The target is lincosamide nucleotidyltransferase A/C/D/E from Oryzihumus.

Target sequence: MPTTAADVVEVLHLLTCVGASPRLSGGWGVDALHGQQTREHRDVDVAVDAGRLDACVEVLQRNGFVVTTDWLPVRVELSDHVAGRHVDLHPLHFAPDGRAWQAGLDDIRFDYPADAWCEGSVGGTGVRCLSARMQRELHAGYELRDVDRHDLRLLEDTPVRRGQAP

Starting minibinder: GGYYYGEEPELDPEEEEAAKKFVEKHEKELGISFEEFRRKVRQQNYFVRLQYAHIVKRSVRGELSDEEYLELLRKIFEIYLERQ

Predicted structure:
């Protein structure tokens, strides 16, 4: 079942309330840059402050989610089986200047510059999300799927927004 | 200063052949052919492809035991390839 724009807004609100500074990535992040939902998304990918991760999991659990897959420190997946909605939390370690890193396998770190994030919208609500530049870099693949080609076309057509990297 | 395509470690032909031979040797344990494994990795975003290339290079350099390398390949499959 797809996760809806209303689900995205509610999840972001809950995570904001616990101080996790949530920011959209993945497919919902692309649509947030575009300002409209352009395709179905099974789940919502959300980057959160790693120092607030336990609070994120707790607030989601109080709101109908259960942990369905625990691959920490890389990510944790939660699902609300009654409502048919799914959240992938990606812990990021933020520095005071807004730079961050994300844990991978084998002690690999993936660095995010301070300007990796910008403002977008979901369902008329302003949200923070990955910049178009970061999305294009992450979508740079050798054997693209149809959904990847769809998203890349949107990124080519997306106007530059305040806060996006040059 | 940004995260961009073009700085990805590439596997040279010797590294590619070593990766192929190892996965083929362990196809039963991994539950996937090398051709399908490689195809799935190539469909992943930059972050996943970077991790794969890095792990292969460490194996070729002798920095990982066969057991450690097999475990990391299993994690790539389980964390990224089956669920994404």
């Amino acid at each position: 079942m797809p996760t809806t724009a209303a689900d995205v807004v509610e999840v972001l609100h809950l995570l904001t309330c616990v101080g996790a500074s949530p920011r959209l990535s993945g497919g919902w992040g692309v649509d947030a840059l575009h300002g409209q939902q352009t395709r179905e998304h099974r789940d919502v990918d959300v980057a959160v402050d790693a120092g607030r991760l336990d609070a994120c999991v707790e607030v989601l659990q109080r709101n109908g989610f259960v942990v369905t897959t625990d691959w920490l420190p890389v990510r944790v997946e939660l699902s609300d089986h009654v409502a048919g909605r799914h959240v992938d939390l990606h812990p990021l370690h933020f520095a005071p200047d807004g730079r961050a890193w994300q844990a991978g396998l084998d002690d690999i770190r993936f660095d995010y510059p301070a300007d990796a994030w910008c403002e977008g919208s979901v369902g008329g609500t302003g949200v923070r999300c990955l910049s178009a530049r970061m999305q294009r870099e992450l979508h740079a693949g050798y054997e693209l799927r149809d959904v990847d080609r769809h998203d890349l076309r949107l990124l080519e057509d997306t106007p530059v927004r305040r806060g996006q990297a040059p | 200063g940004g995260y961009y395509y073009g700085e990805e470690p590439e596997l040279d032909p010797e590294e590619e052949e070593a990766a192929k031979k190892f996965v083929e040797k362990h196809e039963k344990e991994l539950g996937i052919s090398f051709e399908e494994f490689r195809r799935k990795v190539r469909q992943q975003n930059y972050f996943v492809r970077l991790q794969y290339a890095h792990i292969v290079k460490r194996s070729v350099r002798g920095e990982l035991s066969d057991e450690e390398y097999l475990e990391l390949l299993r994690k790539i499959f389980e964390i990224y390839l089956e669920r994404q």

All structures here are computed, and every effect on binding is judged from those predictions rather than measured.

Trial 1 makes two swaps in the starting binder, our first reference: F47Y and R83F. F47, in helix 3, rests on the target's G104 and F110, while R83, in the tail, grazes the target's R75. Versus the reference, the variant is predicted to bind about equally well. Y47 lies against the target's F110, Y112 and L138, and F83 finds no lasting partner. This greasy patch seems to accept either aromatic ring. Neither swap is kept.

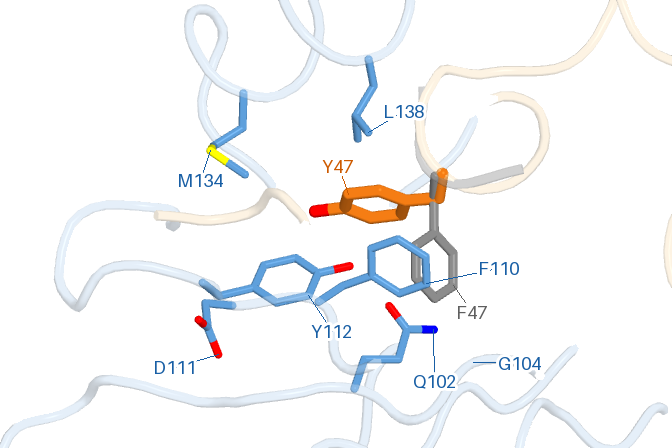
F47Y beside target F110, Y112 and L138, with the old side chain gray, the new one orange and target residues blue. These views use one predicted model apiece and draw its polar contacts as dashes; the text goes by what most predictions agree on, which may be fewer bonds.

Trial 2 is R58A. This helix 3 arginine forms a salt bridge with the target's D106. The way I read the prediction, R58A is a loss for binding. Alanine is short and uncharged and no longer reaches the target, so the missing charge pair is the likely cost. R58 stays.

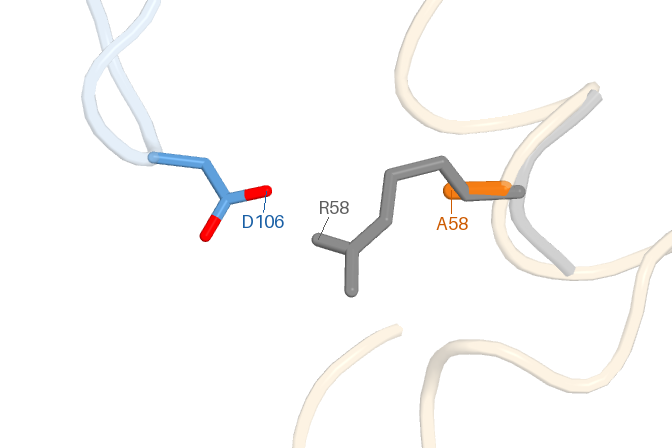
R58A with target D106.

Trial 3 is Q51N, also in helix 3. Q51 touches the target's G104 and I108 and hydrogen bonds to the backbone of L105. The change is predicted to help binding. N51 keeps that bond and nestles against L105, I108 and F110, while the binder's F47 gains the target's Y112, M134 and L138. The same amide on a shorter stalk probably lets the helix seat more snugly. This becomes the reference.

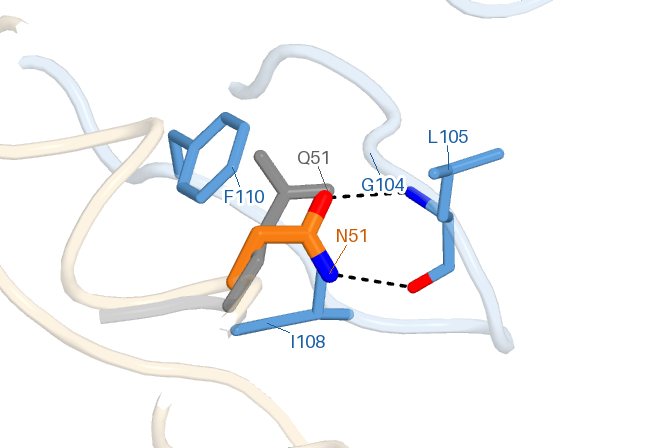
Q51N among target G104, L105, I108 and F110.

Trial 4 is I55D, one helical turn along, where isoleucine brushes the target's L105 and D106. Here's the takeaway: predicted binding deteriorates sharply. D55 puts a negative charge beside D106, and the binder's H54 loses a hydrogen bond to that same residue. Repulsion between the aspartates is the likely cause, and I55 stays.

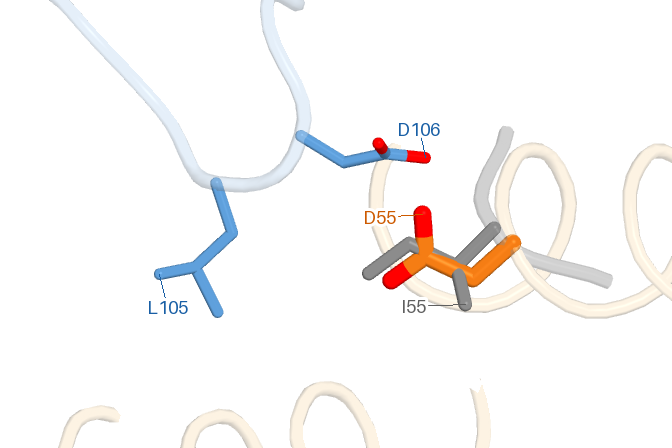
I55D next to target L105 and D106.

Trial 5 pairs Y3D with N45S. In the reference, Y3 in the opening loop has no stable hold on the target, and N45, just before helix 3, leans on the target's L138. The computed summary: a neutral change. D3 skims the target's R99 and D111, and S45 still just reaches L138. Neither original side chain looks essential, but the reference stands.

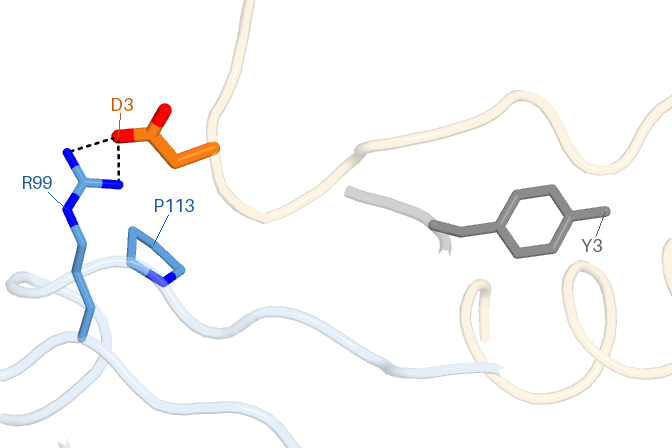
Y3D with target R99 and P113, the old binder overlaid on the new pose.

Trial 6 is Q43D. Q43, in helix 2, lies against the target's E143. Versus the reference, this variant is predicted to be a far weaker binder. It has no reliable docked position, so there are no new contacts to read. Bringing an acid up to a glutamate plausibly causes repulsion, and the swap is dropped.

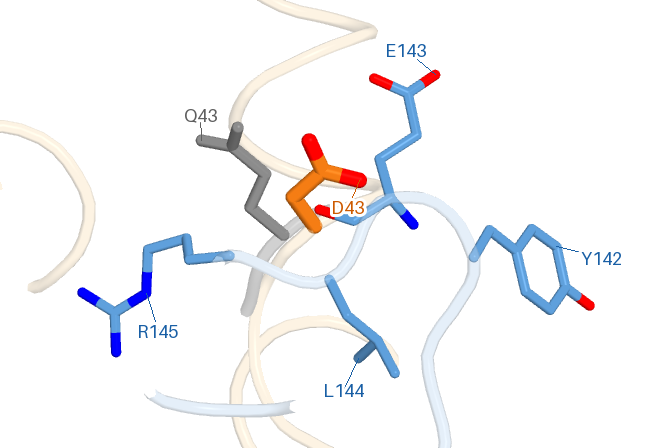
Q43D overlaid on the earlier pose, near target Y142, E143, L144 and R145.

Trial 7 combines Y5M and L72K. Y5, in the opening loop, touches the target's E137, and L72, in helix 4, touches its D106. I read the prediction as a loss for binding. M5 moves over to the target's I108. K72 gains a salt bridge to D106, but the binder's H54 loses its hydrogen bond to that residue's backbone. Either swap could be responsible, and an added salt bridge is evidently no guarantee. Both are dropped.

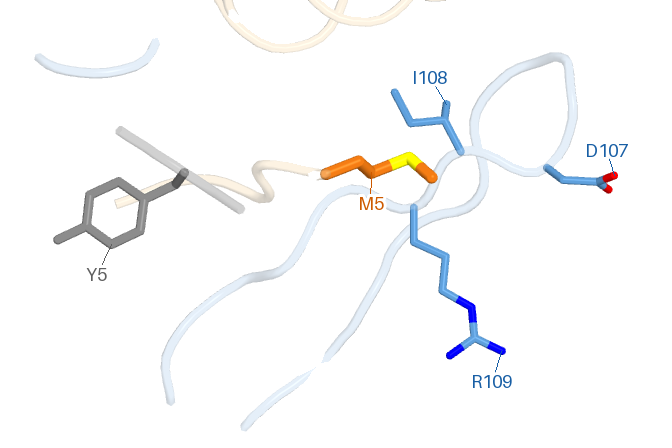
Y5M near target D107, I108 and R109, the old binder overlaid on the new pose.

Trial 8 tries Y3R and L50I. Y3 has no regular partner, and L50, in helix 3, lightly meets the target's I108 and F110. The pair is predicted to hurt binding badly. R3 makes a backbone hydrogen bond with the target's D111, and I50 only grazes I108. Meanwhile the binder's F47, H54 and I79 lose contacts with the target's M134, D106 and L105, respectively. Isoleucine's branching near the backbone may unsettle helix 3, though it isn't tested alone. The reference is unchanged.

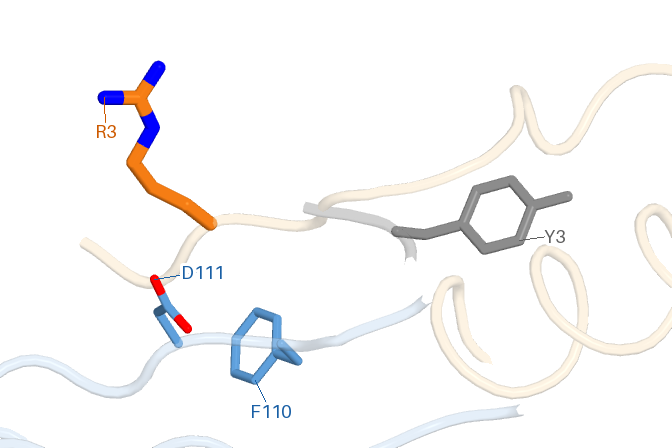
Y3R with target F110 and D111, the old binder overlaid on the new pose.

Trial 9 is G1A, at the binder's very tip, which sits clear of the target. The takeaway: predicted binding holds steady. A1 stays clear too. The binder's L50 gains the target's F110 and its R42 loses packing against the target's E143, with no apparent net effect. G1 remains.

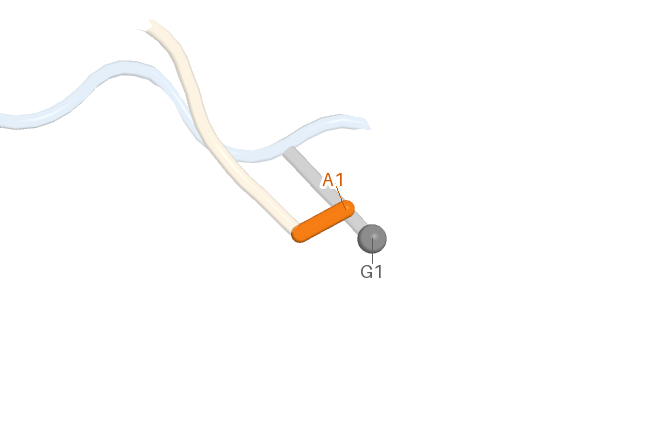
G1A, with no target residue near enough to draw.

Trial 10 brings Y3K and H54R. Y3 is still unengaged, while H54, in helix 3, touches the target's I108 and hydrogen bonds to both the side chain and backbone of D106. In summary, the prediction is an improvement. K3 finds no partner, R54 keeps I108 without those hydrogen bonds, and the binder's I55 settles against D106. More positive charge near that aspartate may help, but the contacts don't clearly explain the gain or say which swap earns it. Both enter the reference.

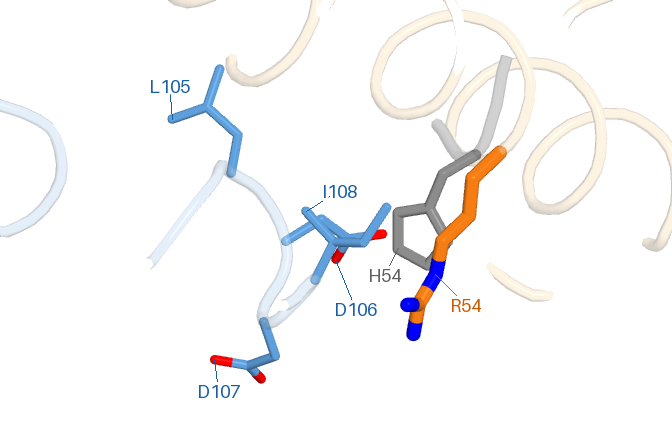
H54R beside target L105, D106, D107 and I108.

Trial 11 pairs G1M with N51Q. G1 is off the interface, and N51 bonds to the target's L105 backbone while touching I108 and F110. Versus the reference, the variant is probably the weaker binder, going by the prediction. M1 skims the target's D111 and P113. Q51 keeps the hydrogen bond but leaves F110, and the binder's F47 loses the target's Y112 and M134. This mirrors trial 3, so the longer amide is the likely culprit. Neither swap is kept.

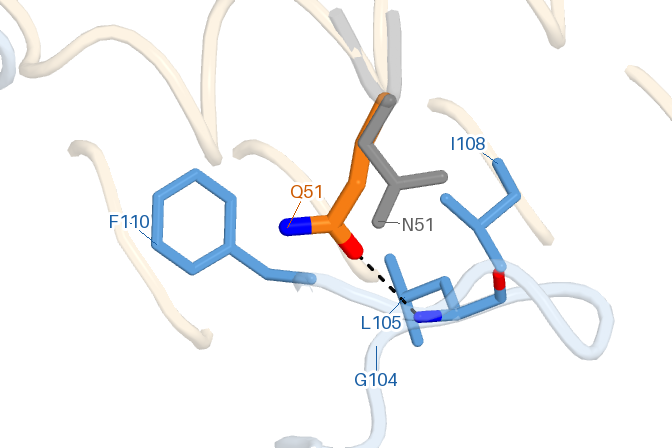
N51Q among target G104, L105, I108 and F110.

Trial 12 makes four swaps: Q43N, L50F, Y80M and Q84S. Q43 touches the target's E143 and R145, L50 its I108, and Y80, in helix 4, its V74 and L105. Q84, at the end of the tail, is free. As I see the prediction, this is a large loss for binding. No trustworthy docked arrangement emerges. Altering three interface positions together may spoil the fit, but the blame can't be divided. All four are dropped.

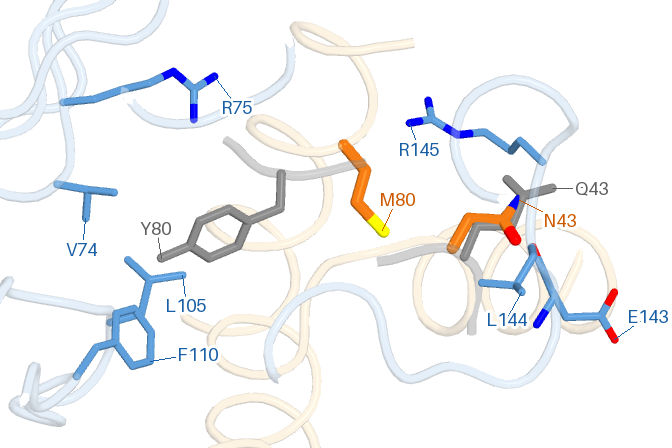
Y80M and Q43N overlaid on the earlier pose, with target V74, L105, E143 and R145.

Trial 13 tries G2A in the opening loop, E35D in helix 2, and F77K and E78W in helix 4. Only E78 has a regular target contact, with W71. The set is predicted to help binding. W78 also lies against W71, and the other three stay off the interface. A broad aromatic ring should suit a tryptophan neighbour better than a carboxylate does, although the other swaps could contribute indirectly. All four join the reference.

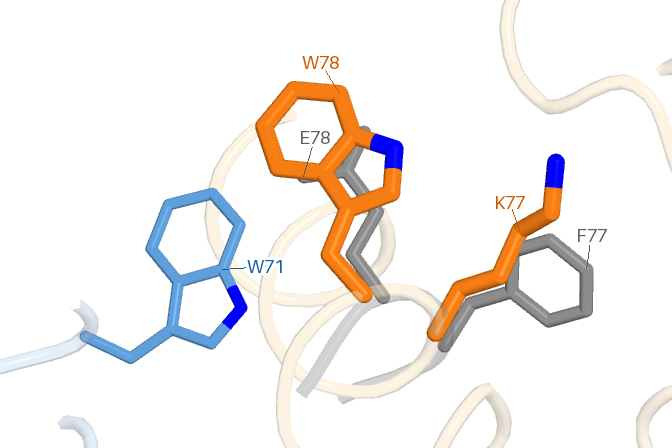
E78W and F77K with target W71.

Trial 14 combines P9R, R42G, F47V and I79V. P9, in the opening loop, has no partner. R42, in helix 2, touches the target's Y142 and forms a salt bridge with E143. F47 fills the target's F110, Y112, M134 and L138 patch, and I79, in helix 4, meets its W71, V74 and R75. The takeaway: predicted binding deteriorates steeply. The binder shifts, with R9 skimming the target's loop around G141, G42 losing the salt bridge, V47 making only glancing contacts and V79 sliding to T69 and W71. The binder's Y46 and R49 also lose their hydrogen bonds to the target's L138 and A140 backbone. Shrinking three anchors at once probably costs too much, and none of this is kept.

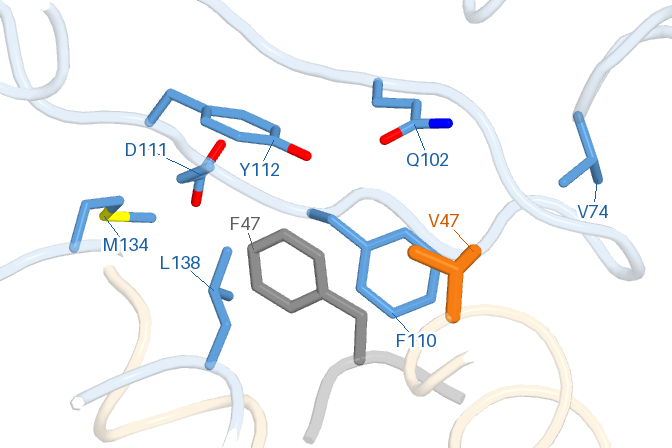
F47V with target V74, Q102, F110, Y112, M134 and L138.

Trial 15 is E15A, in helix 1, away from the target. The computed summary: no real change. A15 makes no contact either. The binder's R42 gains a backbone hydrogen bond with the target's E143, and its Y5 loses the target's M134. The glutamate seems to matter little, and the reference stands.

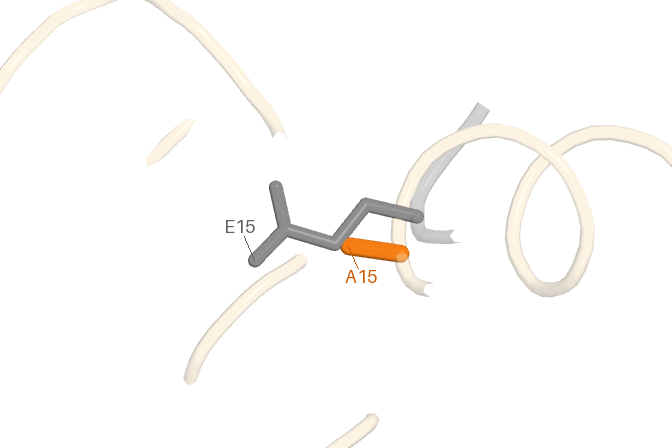
E15A, with no target residue within drawing range.

Trial 16 makes A19V in helix 1 and A53V in helix 3. Neither alanine contacts the target. Versus the reference, the variant is expected to be a much weaker binder. The valines don't reach the target either, and the only new feature is the binder's R83 approaching the target's like-charged R42. That hardly explains so large a drop. Valine is bulkier and less comfortable in helices, so it may disturb the binder's own fold. Both alanines stay.

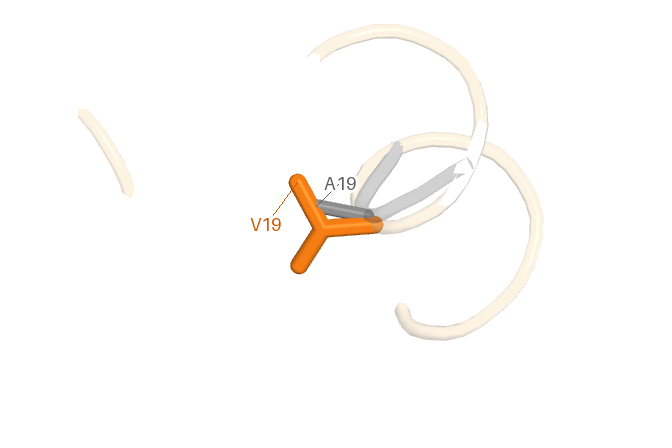
A19V, the old binder overlaid on the new pose, with no target residue close enough to show.

Trial 17 tries N45W, K75I, I79D and R83E. N45 touches the target's L138, K75 in helix 4 its L105, and I79 its W71, V74 and R75. R83 now forms salt bridges with the target's D45 and D88. To my eye, the prediction is a loss for binding. The binder docks differently: W45 grazes the target's L138 and Y142, I75 takes over I79's old contacts, D79 comes away and E83 brushes the target's V147. Acids probably suit neither the greasy W71 site nor the aspartate pair, though no swap is isolated. All are dropped.

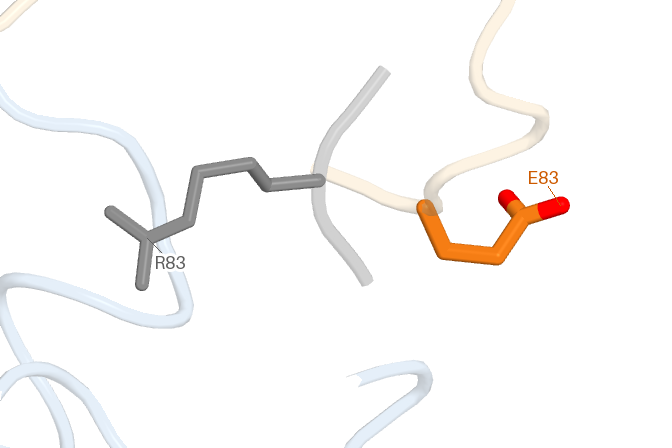
R83E, the old binder overlaid on the new pose, with no target residue near enough to draw.

Trial 18 combines R38M, N51Q, W78D and Q84R. R38, in helix 2, grazes the target's E143, N51 holds its L105 backbone, W78 lies on its W71, and Q84 brushes its D43. These changes are predicted to hurt binding. M38 loses touch, D78 offers W71 a smaller, charged neighbour, and R84 makes a backbone hydrogen bond with the target's R42. With Q51, the binder's F47 again loses the target's Y112 and M134, suggesting that this swap is part of the cost. The reference stands.

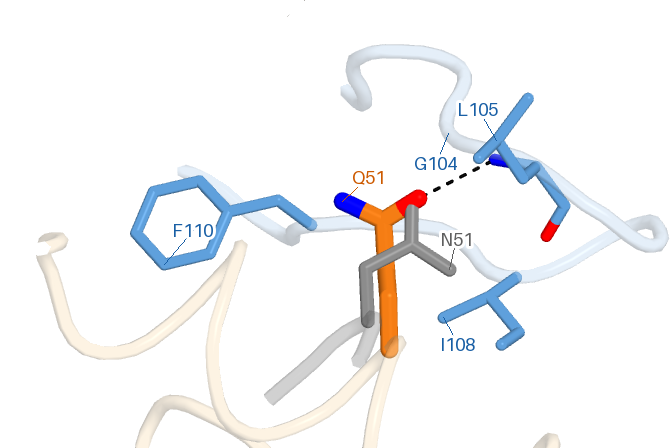
N51Q with target G104, L105, I108 and F110.

The best design is the one from trial 13, carrying G2A, Y3K, E35D, Q51N, H54R, F77K and E78W. It is predicted to bind far better than the start, with a confidently modelled interface.

Final sequence: GAKYYGEEPELDPEEEEAAKKFVEKHEKELGISFDEFRRKVRQQNYFVRLNYARIVKRSVRGELSDEEYLELLRKIKWIYLERQ

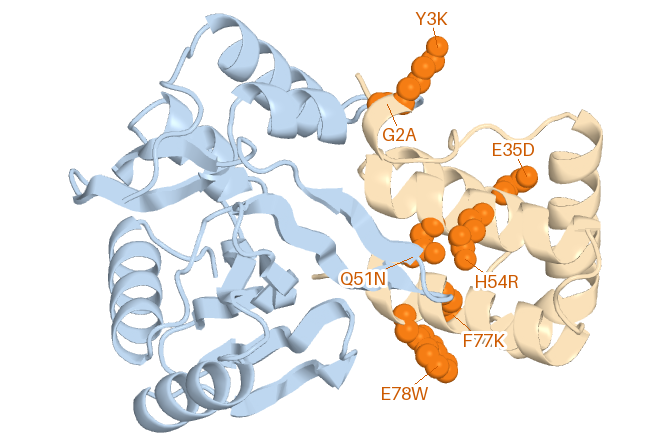
The final complex, with the target pale blue, the binder pale orange and side chains that differ from the start as orange spheres.

So what does this target want? The predictions favor an aromatic ring at binder position 47, filling the target's F110, Y112, M134 and L138 patch. They favor asparagine over glutamine at 51, bonded to the target's L105 backbone, with leucine retained at 50. Around the target's D106 they favor positive and nonpolar side chains: R54 and R58 both form salt bridges in the final model, with I55 and L72 alongside.

On one flank, the best design sets large hydrophobic residues, W78, I79 and Y80, against the target's W71, V74 and L105, while R83 pairs with the target's D45 and D88. On the other, the binder's R42 pairs with the target's E143, and its Y46 and R49 hydrogen bond to the backbone of the target's L138 and A140.

The clearest things to avoid are acids at binder positions 43 and 55 and the loss of R58. Combined swaps also argue against shrinking several anchors together or replacing both A19 and A53 with valine, since even positions that never touch the target can weaken predicted binding.